# Tuning an antibody Fv against an EthD family reductase

The starting design is an antibody Fv whose heavy chain (HC) and light chain (LC) sit across a helical stretch of an EthD family reductase from a Syntrophomonadaceae bacterium, reaching a nearby loop and strand.

Target: MVKIGSFYPNGEGATFDMKYYCEVYVPLLREWFGEALKKVVVDQGIYGGEPDAPPFFRAMGQFYFDTEEEGVSAYFSNLSKMAVERPNFTNITPIIQISQVIVEE

Starting design: VH: EVQLVESGGGLVKPGGSLKLSCAASGFTFSKSLMSWVRQSPEKRLEWVATILPDGDETYYPDSVKGRFTISRDNAKNTLYLQMSSLRSDDTAIYYCTRFGIFFVNLDYWGQGTILTVSS VL: DIVVTQSPKFMSTSAGDRVSITCKARQDLGQDLNWYQQKPGQSPKLLIYRADTRYTGVPDRFTGSGSGTDFTLTISSVQSEDVADYFCQQGLDIFLTFGAGTKLELK

The predicted pose of the binder on its target:
Amino acid sequence: MVKIGSFYPNGEGATFDMKYYCEVYVPLLREWFGEALKKVVVDQGIYGGEPDAPPFFRAMGQFYFDTEEEGVSAYFSNLSKMAVERPNFTNITPIIQISQVIVEE
Amino acid sequence: EVQLVESGGGLVKPGGSLKLSCAASGFTFSKSLMSWVRQSPEKRLEWVATILPDGDETYYPDSVKGRFTISRDNAKNTLYLQMSSLRSDDTAIYYCTRFGIFFVNLDYWGQGTILTVSS
Amino acid sequence: DIVVTQSPKFMSTSAGDRVSITCKARQDLGQDLNWYQQKPGQSPKLLIYRADTRYTGVPDRFTGSGSGTDFTLTISSVQSEDVADYFCQQGLDIFLTFGAGTKLELK
């Protein structure tokens, strides 16, 4: 099982509409990725390394696939659609990483 | 170290066909998105084809759609570009290129192979 | 197609000078803008990605800046080895488009 992580860095002037992301964007991703998408986790940043530090990321979207090939194909096949939607919920350009899931409990 | 080595360029008459090859080494070819980009005699860069790692999807601009076919052989670490119905404005240096992971950029370019379309 | 317009087309400068090349997009790219360097007789090489991040091995005199529709490549002190063509490229979608290029020469 692999995960494609979408990480939205915090910064001056950064905006992120979590309601739109969860209620509009994530359902669109489920539709576009279809049965390849096995699990979704969305995180809202609280704080960084200490309670008063701002979070390093405003938000994280984590999308799980059975294989790297399925995840890469789903992501790149829908890249243009994701690009059209991004301004509707954020002005942040996400950092993207694919990861192998090593432990899941 | 990443290496991309193009071959198969040459002189072709208008309406002709030619197939380019690109030998890849130094990375996991079967996991990489690959592209062809051409550079005109005026030095304009134009993307002409992209193929997904498993070969199942291909993308082309309107300028070459229907005339060019990108393909790959993951067992041989080789990328191909089949070109047909060639025109004088297809004259260019053709580069084999590799996509960077998840940022749409081309992080490795081959040395290029020259196609000349002339009467 | 996502059009990017690059200026100037040609620049003649002296070693040690600071130079800037601009790239303007017809739509908001966020930070999805890349820069390439092509030295004489060579293929293009990735210089800057994600608007402001230097690719491996790129000297720190090269700086990318901007977001949205307006982007700049700055060379803080031009060296003789920086004589090249420079291209911007939109990185928003898989349908790649490039600027027309900027030729940098030394006087």

Numbering is sequential along each chain, and residues without an HC or LC label are the target's. HC Lys31 forms a salt bridge with Glu68, and LC Asp32 forms one with Arg86. HC Leu33 and LC Ile94 pack on Phe76, HC Phe102 lies along Ile96, Gln97 and Ile98, and LC Gln31 and LC Arg50 hydrogen-bond to Thr93.

All structures and binding changes here come from a prediction model's assessment of each interface, not from experiment. Each variant is built on and compared with the template, the best design so far.

## Variant 1

What does LC Q31L do in CDR-L1?

Result: It is predicted to weaken binding. LC Gln31 packs on Thr93 and makes a backbone hydrogen bond with it. The variant cannot be placed reliably, but leucine may suit this polar spot less well.

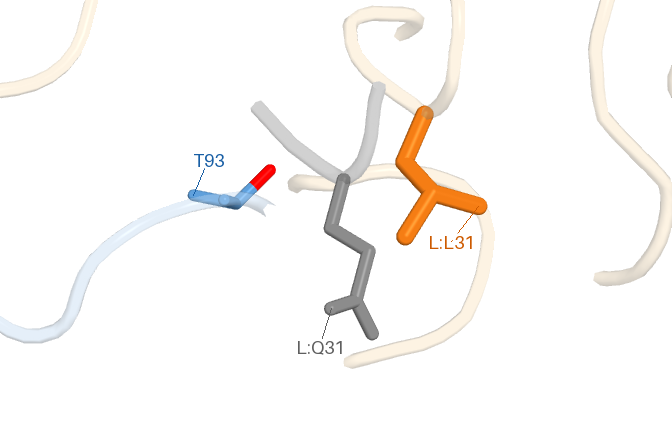
LC Q31L beside target Thr93, with the old side chain gray, the new one orange and the target's residues blue. Dashes in these pictures mark polar contacts in a single prediction; the discussion ignores those that don't recur across predictions.

## Variant 2

How do HC L52A and LC G30R fare together?

Result: Predicted binding weakens sharply. HC Leu52 packs on Ser73, while LC Gly30 only grazes Thr93. Alanine offers less packing surface and arginine adds bulk and charge, but the pose is uncertain and neither swap can be singled out.

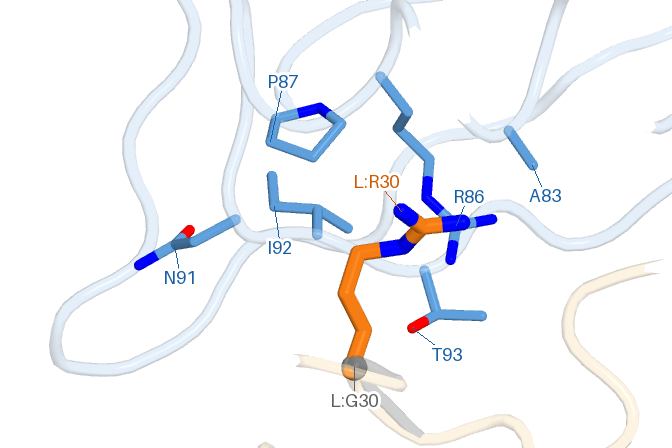
LC G30R, laid onto the template's pose, near target Arg86, Asn91 and Thr93.

## Variant 3

What follows from LC R50K in CDR-L2?

Result: Weaker binding is predicted. LC Arg50 packs on Thr93 and hydrogen-bonds to its backbone. Lysine keeps the charge yet yields no dependable pose, suggesting that arginine's reach and broad hydrogen-bonding tip matter.

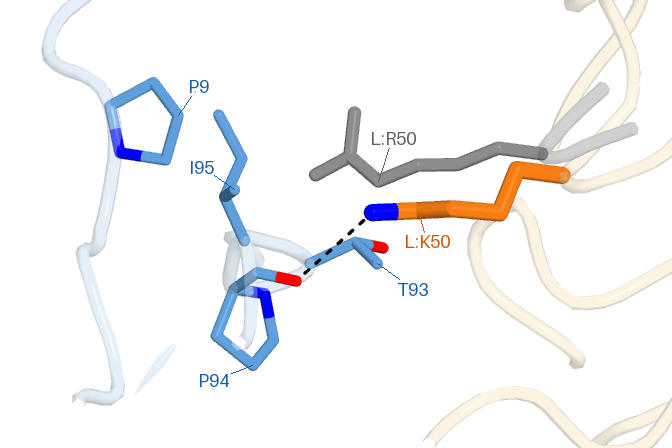
LC R50K near target Pro9, Thr93, Pro94 and Ile95.

## Variant 4

What is the effect of HC F103L in CDR-H3?

Result: This swap is predicted to strengthen binding greatly, and the variant becomes the template. HC Phe103 only brushes Ile96, and leucine makes no lasting target contact. Elsewhere, HC Thr50, Leu52 and Tyr59 all gain packing on Phe76. The smaller side chain may let the heavy chain settle around that ring.

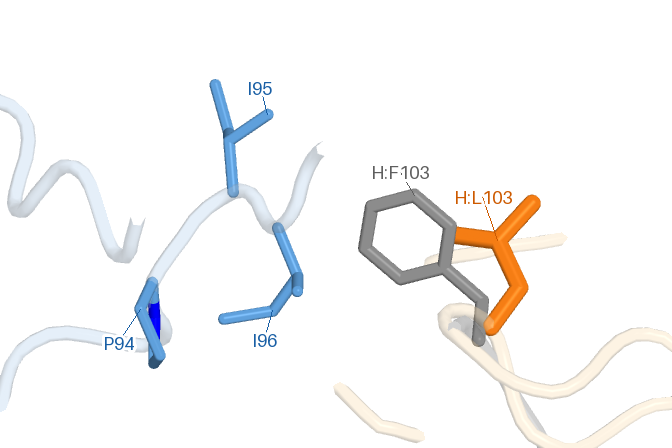
HC F103L near target Pro94, Ile95 and Ile96.

## Variant 5

How does the interface respond to HC I101V?

Result: The model predicts much weaker binding. In the template, HC Ile101 packs on Val72, Tyr75 and Phe76. Valine, one carbon shorter, holds none of these contacts and probably cannot reach the hydrophobic patch. HC Phe102 picks up Phe76, but HC Thr50 and Tyr59 lose it.

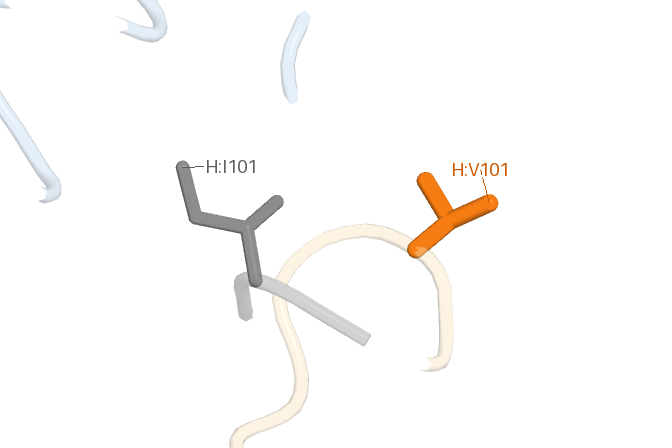
HC I101V, with the old binder laid onto the new pose and no target residue close enough to draw.

## Variant 6

What happens with LC L92Y in CDR-L3?

Result: It is predicted to weaken binding. Tyrosine keeps leucine's packing on Ala83 and adds Arg86, and new contacts appear elsewhere, including hydrogen bonds to Thr93 and the Phe76 backbone. However, HC Thr50 and Tyr59 stop packing on Phe76, and HC Ile101 leaves Val72. That lost packing seems to outweigh the gains.

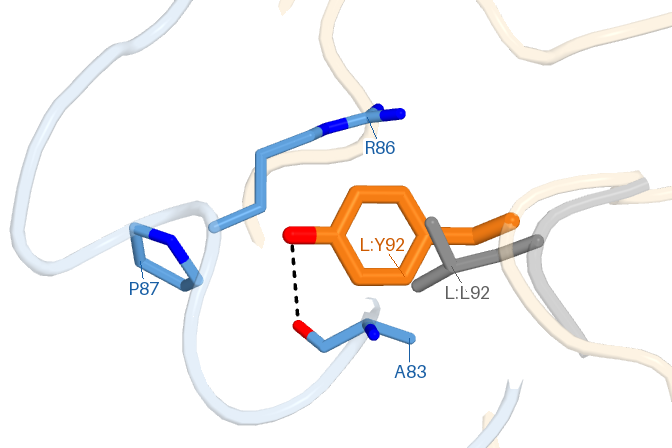
LC L92Y near target Ala83, Arg86 and Pro87.

## Variant 7

What does LC L29F change?

Result: Predicted binding falls steeply. Both side chains only skim Arg86 and Thr93, yet HC Thr50, Tyr59 and Phe99 all lose Phe76. The bulky ring may reshape CDR-L1 and shift how the whole Fv sits.

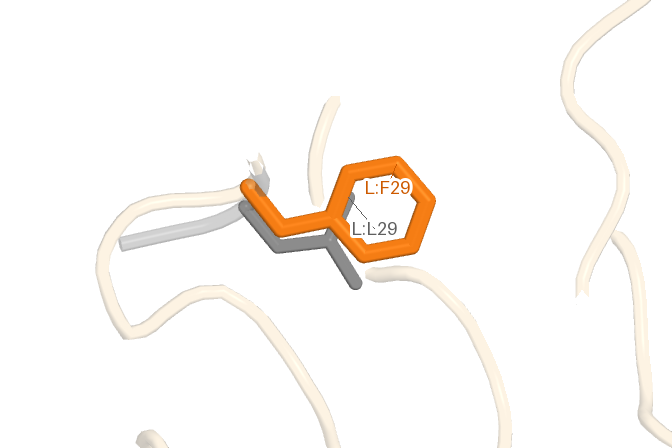
LC L29F, with no target residue close enough to draw.

## Variant 8

How does HC F99Y fare?

Result: The swap is predicted to weaken binding considerably. HC Phe99 packs on Phe76, whereas tyrosine has no stable target contact. As in variant 5, HC Phe102 gains Phe76 while HC Thr50 and Tyr59 lose it; HC Ile101 also loses Val72. The added hydroxyl probably fits poorly in this nonpolar cluster.

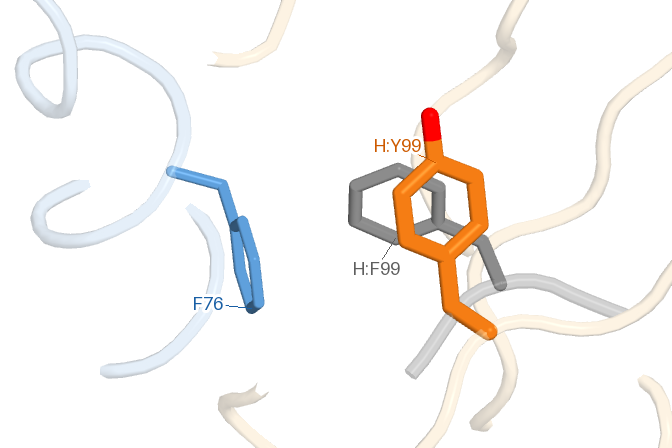
HC F99Y beside target Phe76.

## Variant 9

What comes of LC Q31F?

Result: Far weaker binding is predicted. No reliable pose shows what replaces glutamine's contacts with Thr93. As with leucine, a nonpolar side chain appears ill suited here.

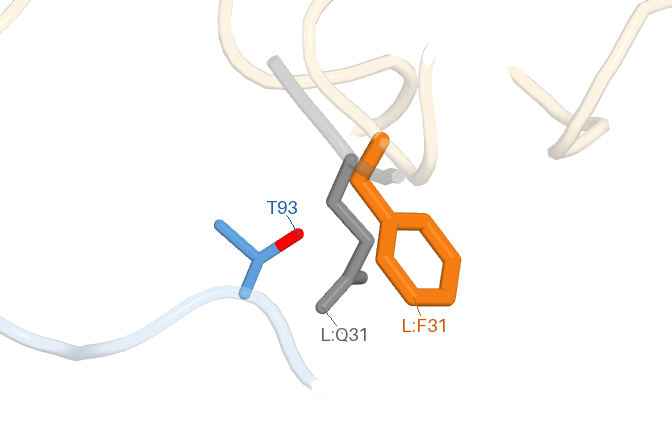
LC Q31F beside target Thr93.

## Variant 10

What is the effect of LC R50G?

Result: It is predicted to weaken binding substantially. Glycine loses arginine's hydrogen bond and packing at Thr93, and LC Gln31 stops packing there too. Arginine thus seems to steady its neighbor as well.

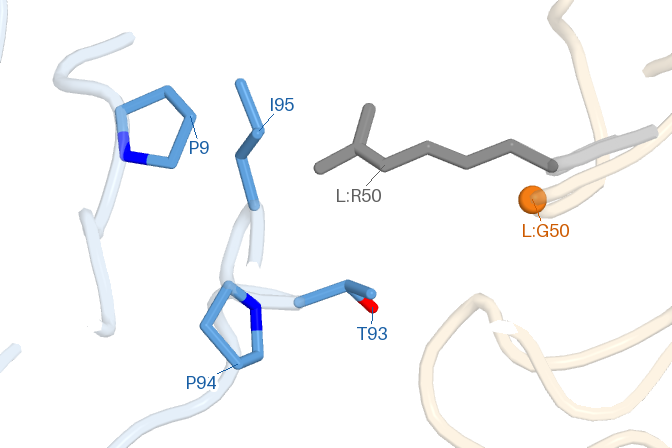
LC R50G near target Pro9, Thr93, Pro94 and Ile95.

## Variant 11

What do LC L29I and LC I94K do together?

Result: The pair is predicted to strengthen binding, and both swaps enter the template. LC Ile29 only grazes Arg86. LC Ile94 packs on Phe76 and Leu79; lysine keeps the Phe76 packing and adds hydrogen bonds to the backbone of Phe76 and Ser77. These bonds plausibly offset the loss of Leu79, which HC Val104 also releases, but neither swap is tested alone.

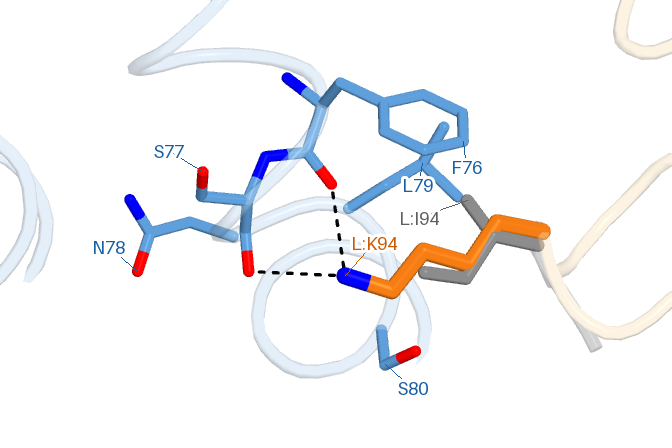
LC I94K near target Phe76, Ser77, Leu79 and Ser80.

## Variant 12

How do LC Q31Y and LC F95L fare as a pair?

Result: Predicted binding drops heavily. In the template, LC Gln31 engages Thr93 and LC Phe95 lightly touches Ser80, while the variant's pose is uncertain. The outcome agrees with the other LC Gln31 replacements, though F95L may contribute.

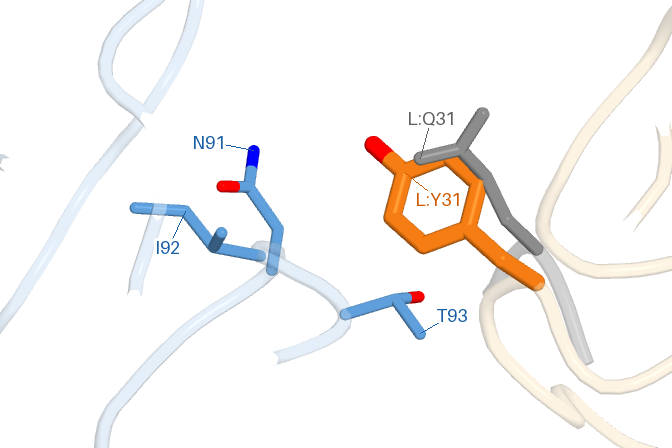
LC Q31Y, laid onto the template's pose, near target Asn91, Ile92 and Thr93.

## Variant 13

What follows from LC I29V?

Result: The model predicts weaker binding. Either residue just brushes Arg86, but LC Asp93 loses its packing on Ser80. With valine smaller and phenylalanine larger, this position may need a medium-sized side chain to support the light-chain loops.

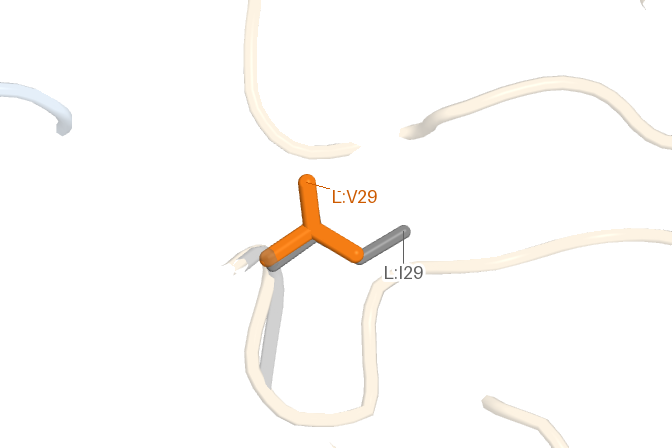
LC I29V, with no target residue close enough to draw.

## Variant 14

What does HC K31E do in CDR-H1?

Result: It is predicted to weaken binding severely. The salt bridge with Glu68 gives way to two neighboring negative charges, which likely repel. HC Leu33 gains Val72 and HC Tyr59 bonds to Ser77, but HC Ile101 loses Val72 and Tyr75, and HC Glu57 loses its hydrogen bond to Ser73.

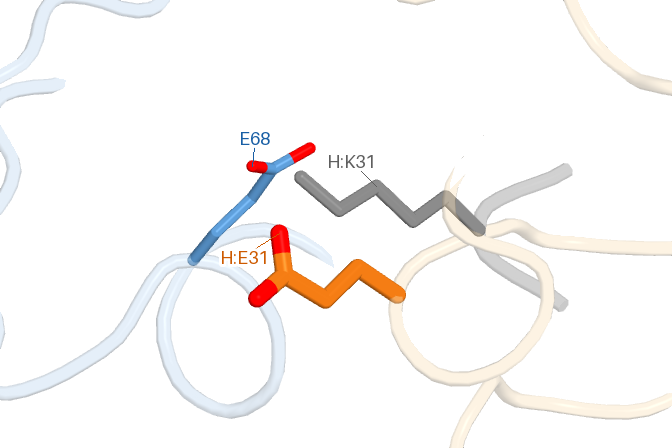
HC K31E beside target Glu68.

## Variant 15

What happens with HC Y59K in CDR-H2?

Result: A large loss of binding is predicted. HC Tyr59 packs on Phe76, and a flexible, charged lysine is probably a poor substitute for its ring. The variant's pose is too uncertain to say more.

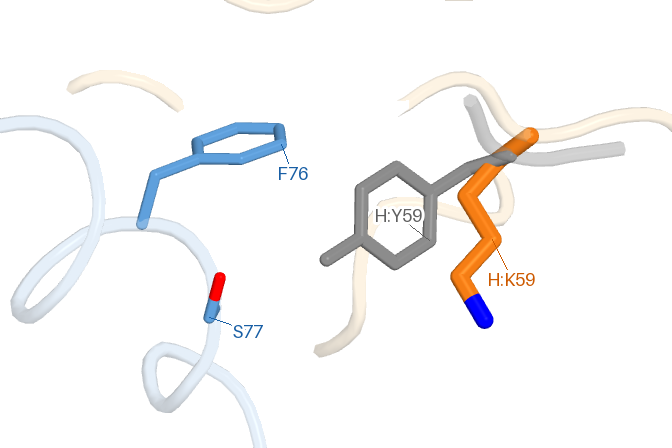
HC Y59K near target Phe76 and Ser77.

## Variant 16

How does HC G100A fare in CDR-H3?

Result: This swap is predicted to strengthen binding and joins the template. Neither residue holds a target contact, though HC Lys31 gains packing on Glu68. The contacts explain little; alanine may stiffen the loop between HC Phe99 and Ile101.

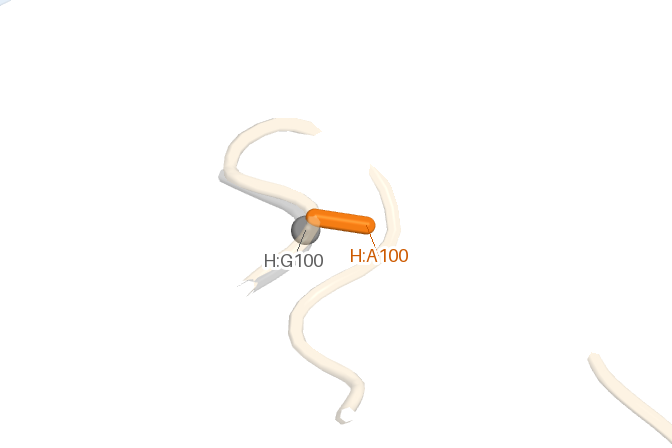
HC G100A, with no target residue close enough to draw.

## Variant 17

What is the effect of HC F99V?

Result: Predicted binding weakens. Valine loses phenylalanine's contact with Phe76, and HC Lys31 stops packing on Glu68. Together with variant 8, this suggests the position needs a side chain both large and nonpolar.

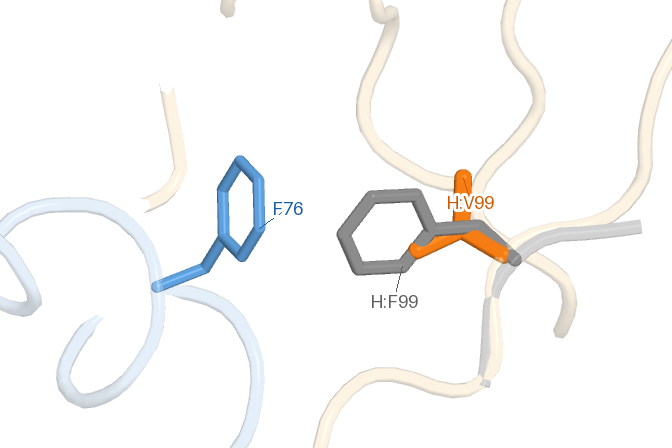
HC F99V near target Phe76.

## Variant 18

What do HC F102L and LC D93E do together?

Result: They are predicted to weaken binding greatly. HC Leu102 keeps Tyr75, Ile96, Gln97 and Ile98 but loses Ile4. LC Glu93 retains aspartate's hydrogen bond and packing at Ser80, and LC Arg50 gains packing on Thr93. These modest changes do not fully explain the drop, and either swap could be responsible.

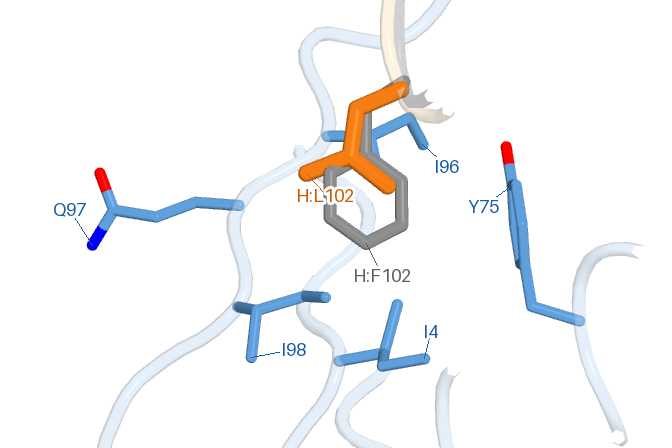
HC F102L near target Ile4, Tyr75, Ile96, Gln97 and Ile98.

## What this target wants

The best design is variant 16, carrying HC F103L, HC G100A, LC L29I and LC I94K. Its modelled interface is confident, and it is predicted to bind far more strongly than the starting design.

Final design: VH: EVQLVESGGGLVKPGGSLKLSCAASGFTFSKSLMSWVRQSPEKRLEWVATILPDGDETYYPDSVKGRFTISRDNAKNTLYLQMSSLRSDDTAIYYCTRFAIFLVNLDYWGQGTILTVSS VL: DIVVTQSPKFMSTSAGDRVSITCKARQDIGQDLNWYQQKPGQSPKLLIYRADTRYTGVPDRFTGSGSGTDFTLTISSVQSEDVADYFCQQGLDKFLTFGAGTKLELK

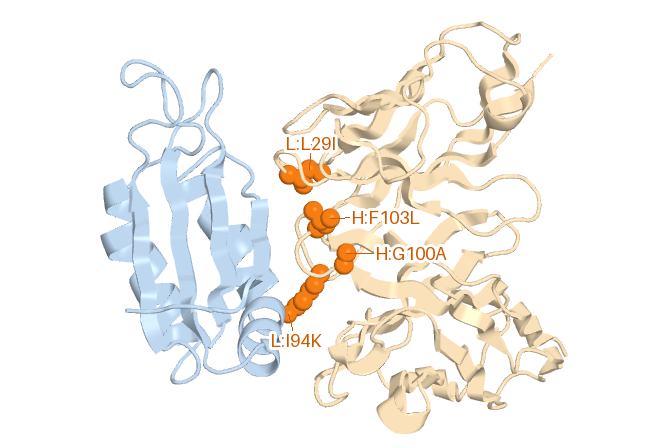
The final complex, with the target pale blue, the binder pale orange and side chains that differ from the start as orange spheres.

The predictions favor enclosing target Phe76 with HC Leu33, Thr50, Leu52, Tyr59, Phe99 and Ile101, plus LC Lys94, which also bonds to the target backbone. Phenylalanine suits HC 99, tyrosine suits HC 59, and isoleucine at HC 101 spans Val72, Tyr75 and Phe76. HC Phe102 extends the packing to the target's strands.

Around this core, they favor a positive HC Lys31 facing Glu68, and LC Gln31 and Arg50 hydrogen-bonding to Thr93. Positions with little direct contact matter too: leucine at HC 103, alanine at HC 100 and a medium aliphatic residue at LC 29.

The predictions disfavor a negative charge beside Glu68, hydrophobic replacements for LC Gln31, shorter side chains at LC 50 or HC 101, and aromatic bulk at LC 29 or LC 92, which loosens the heavy chain's modelled hold on Phe76.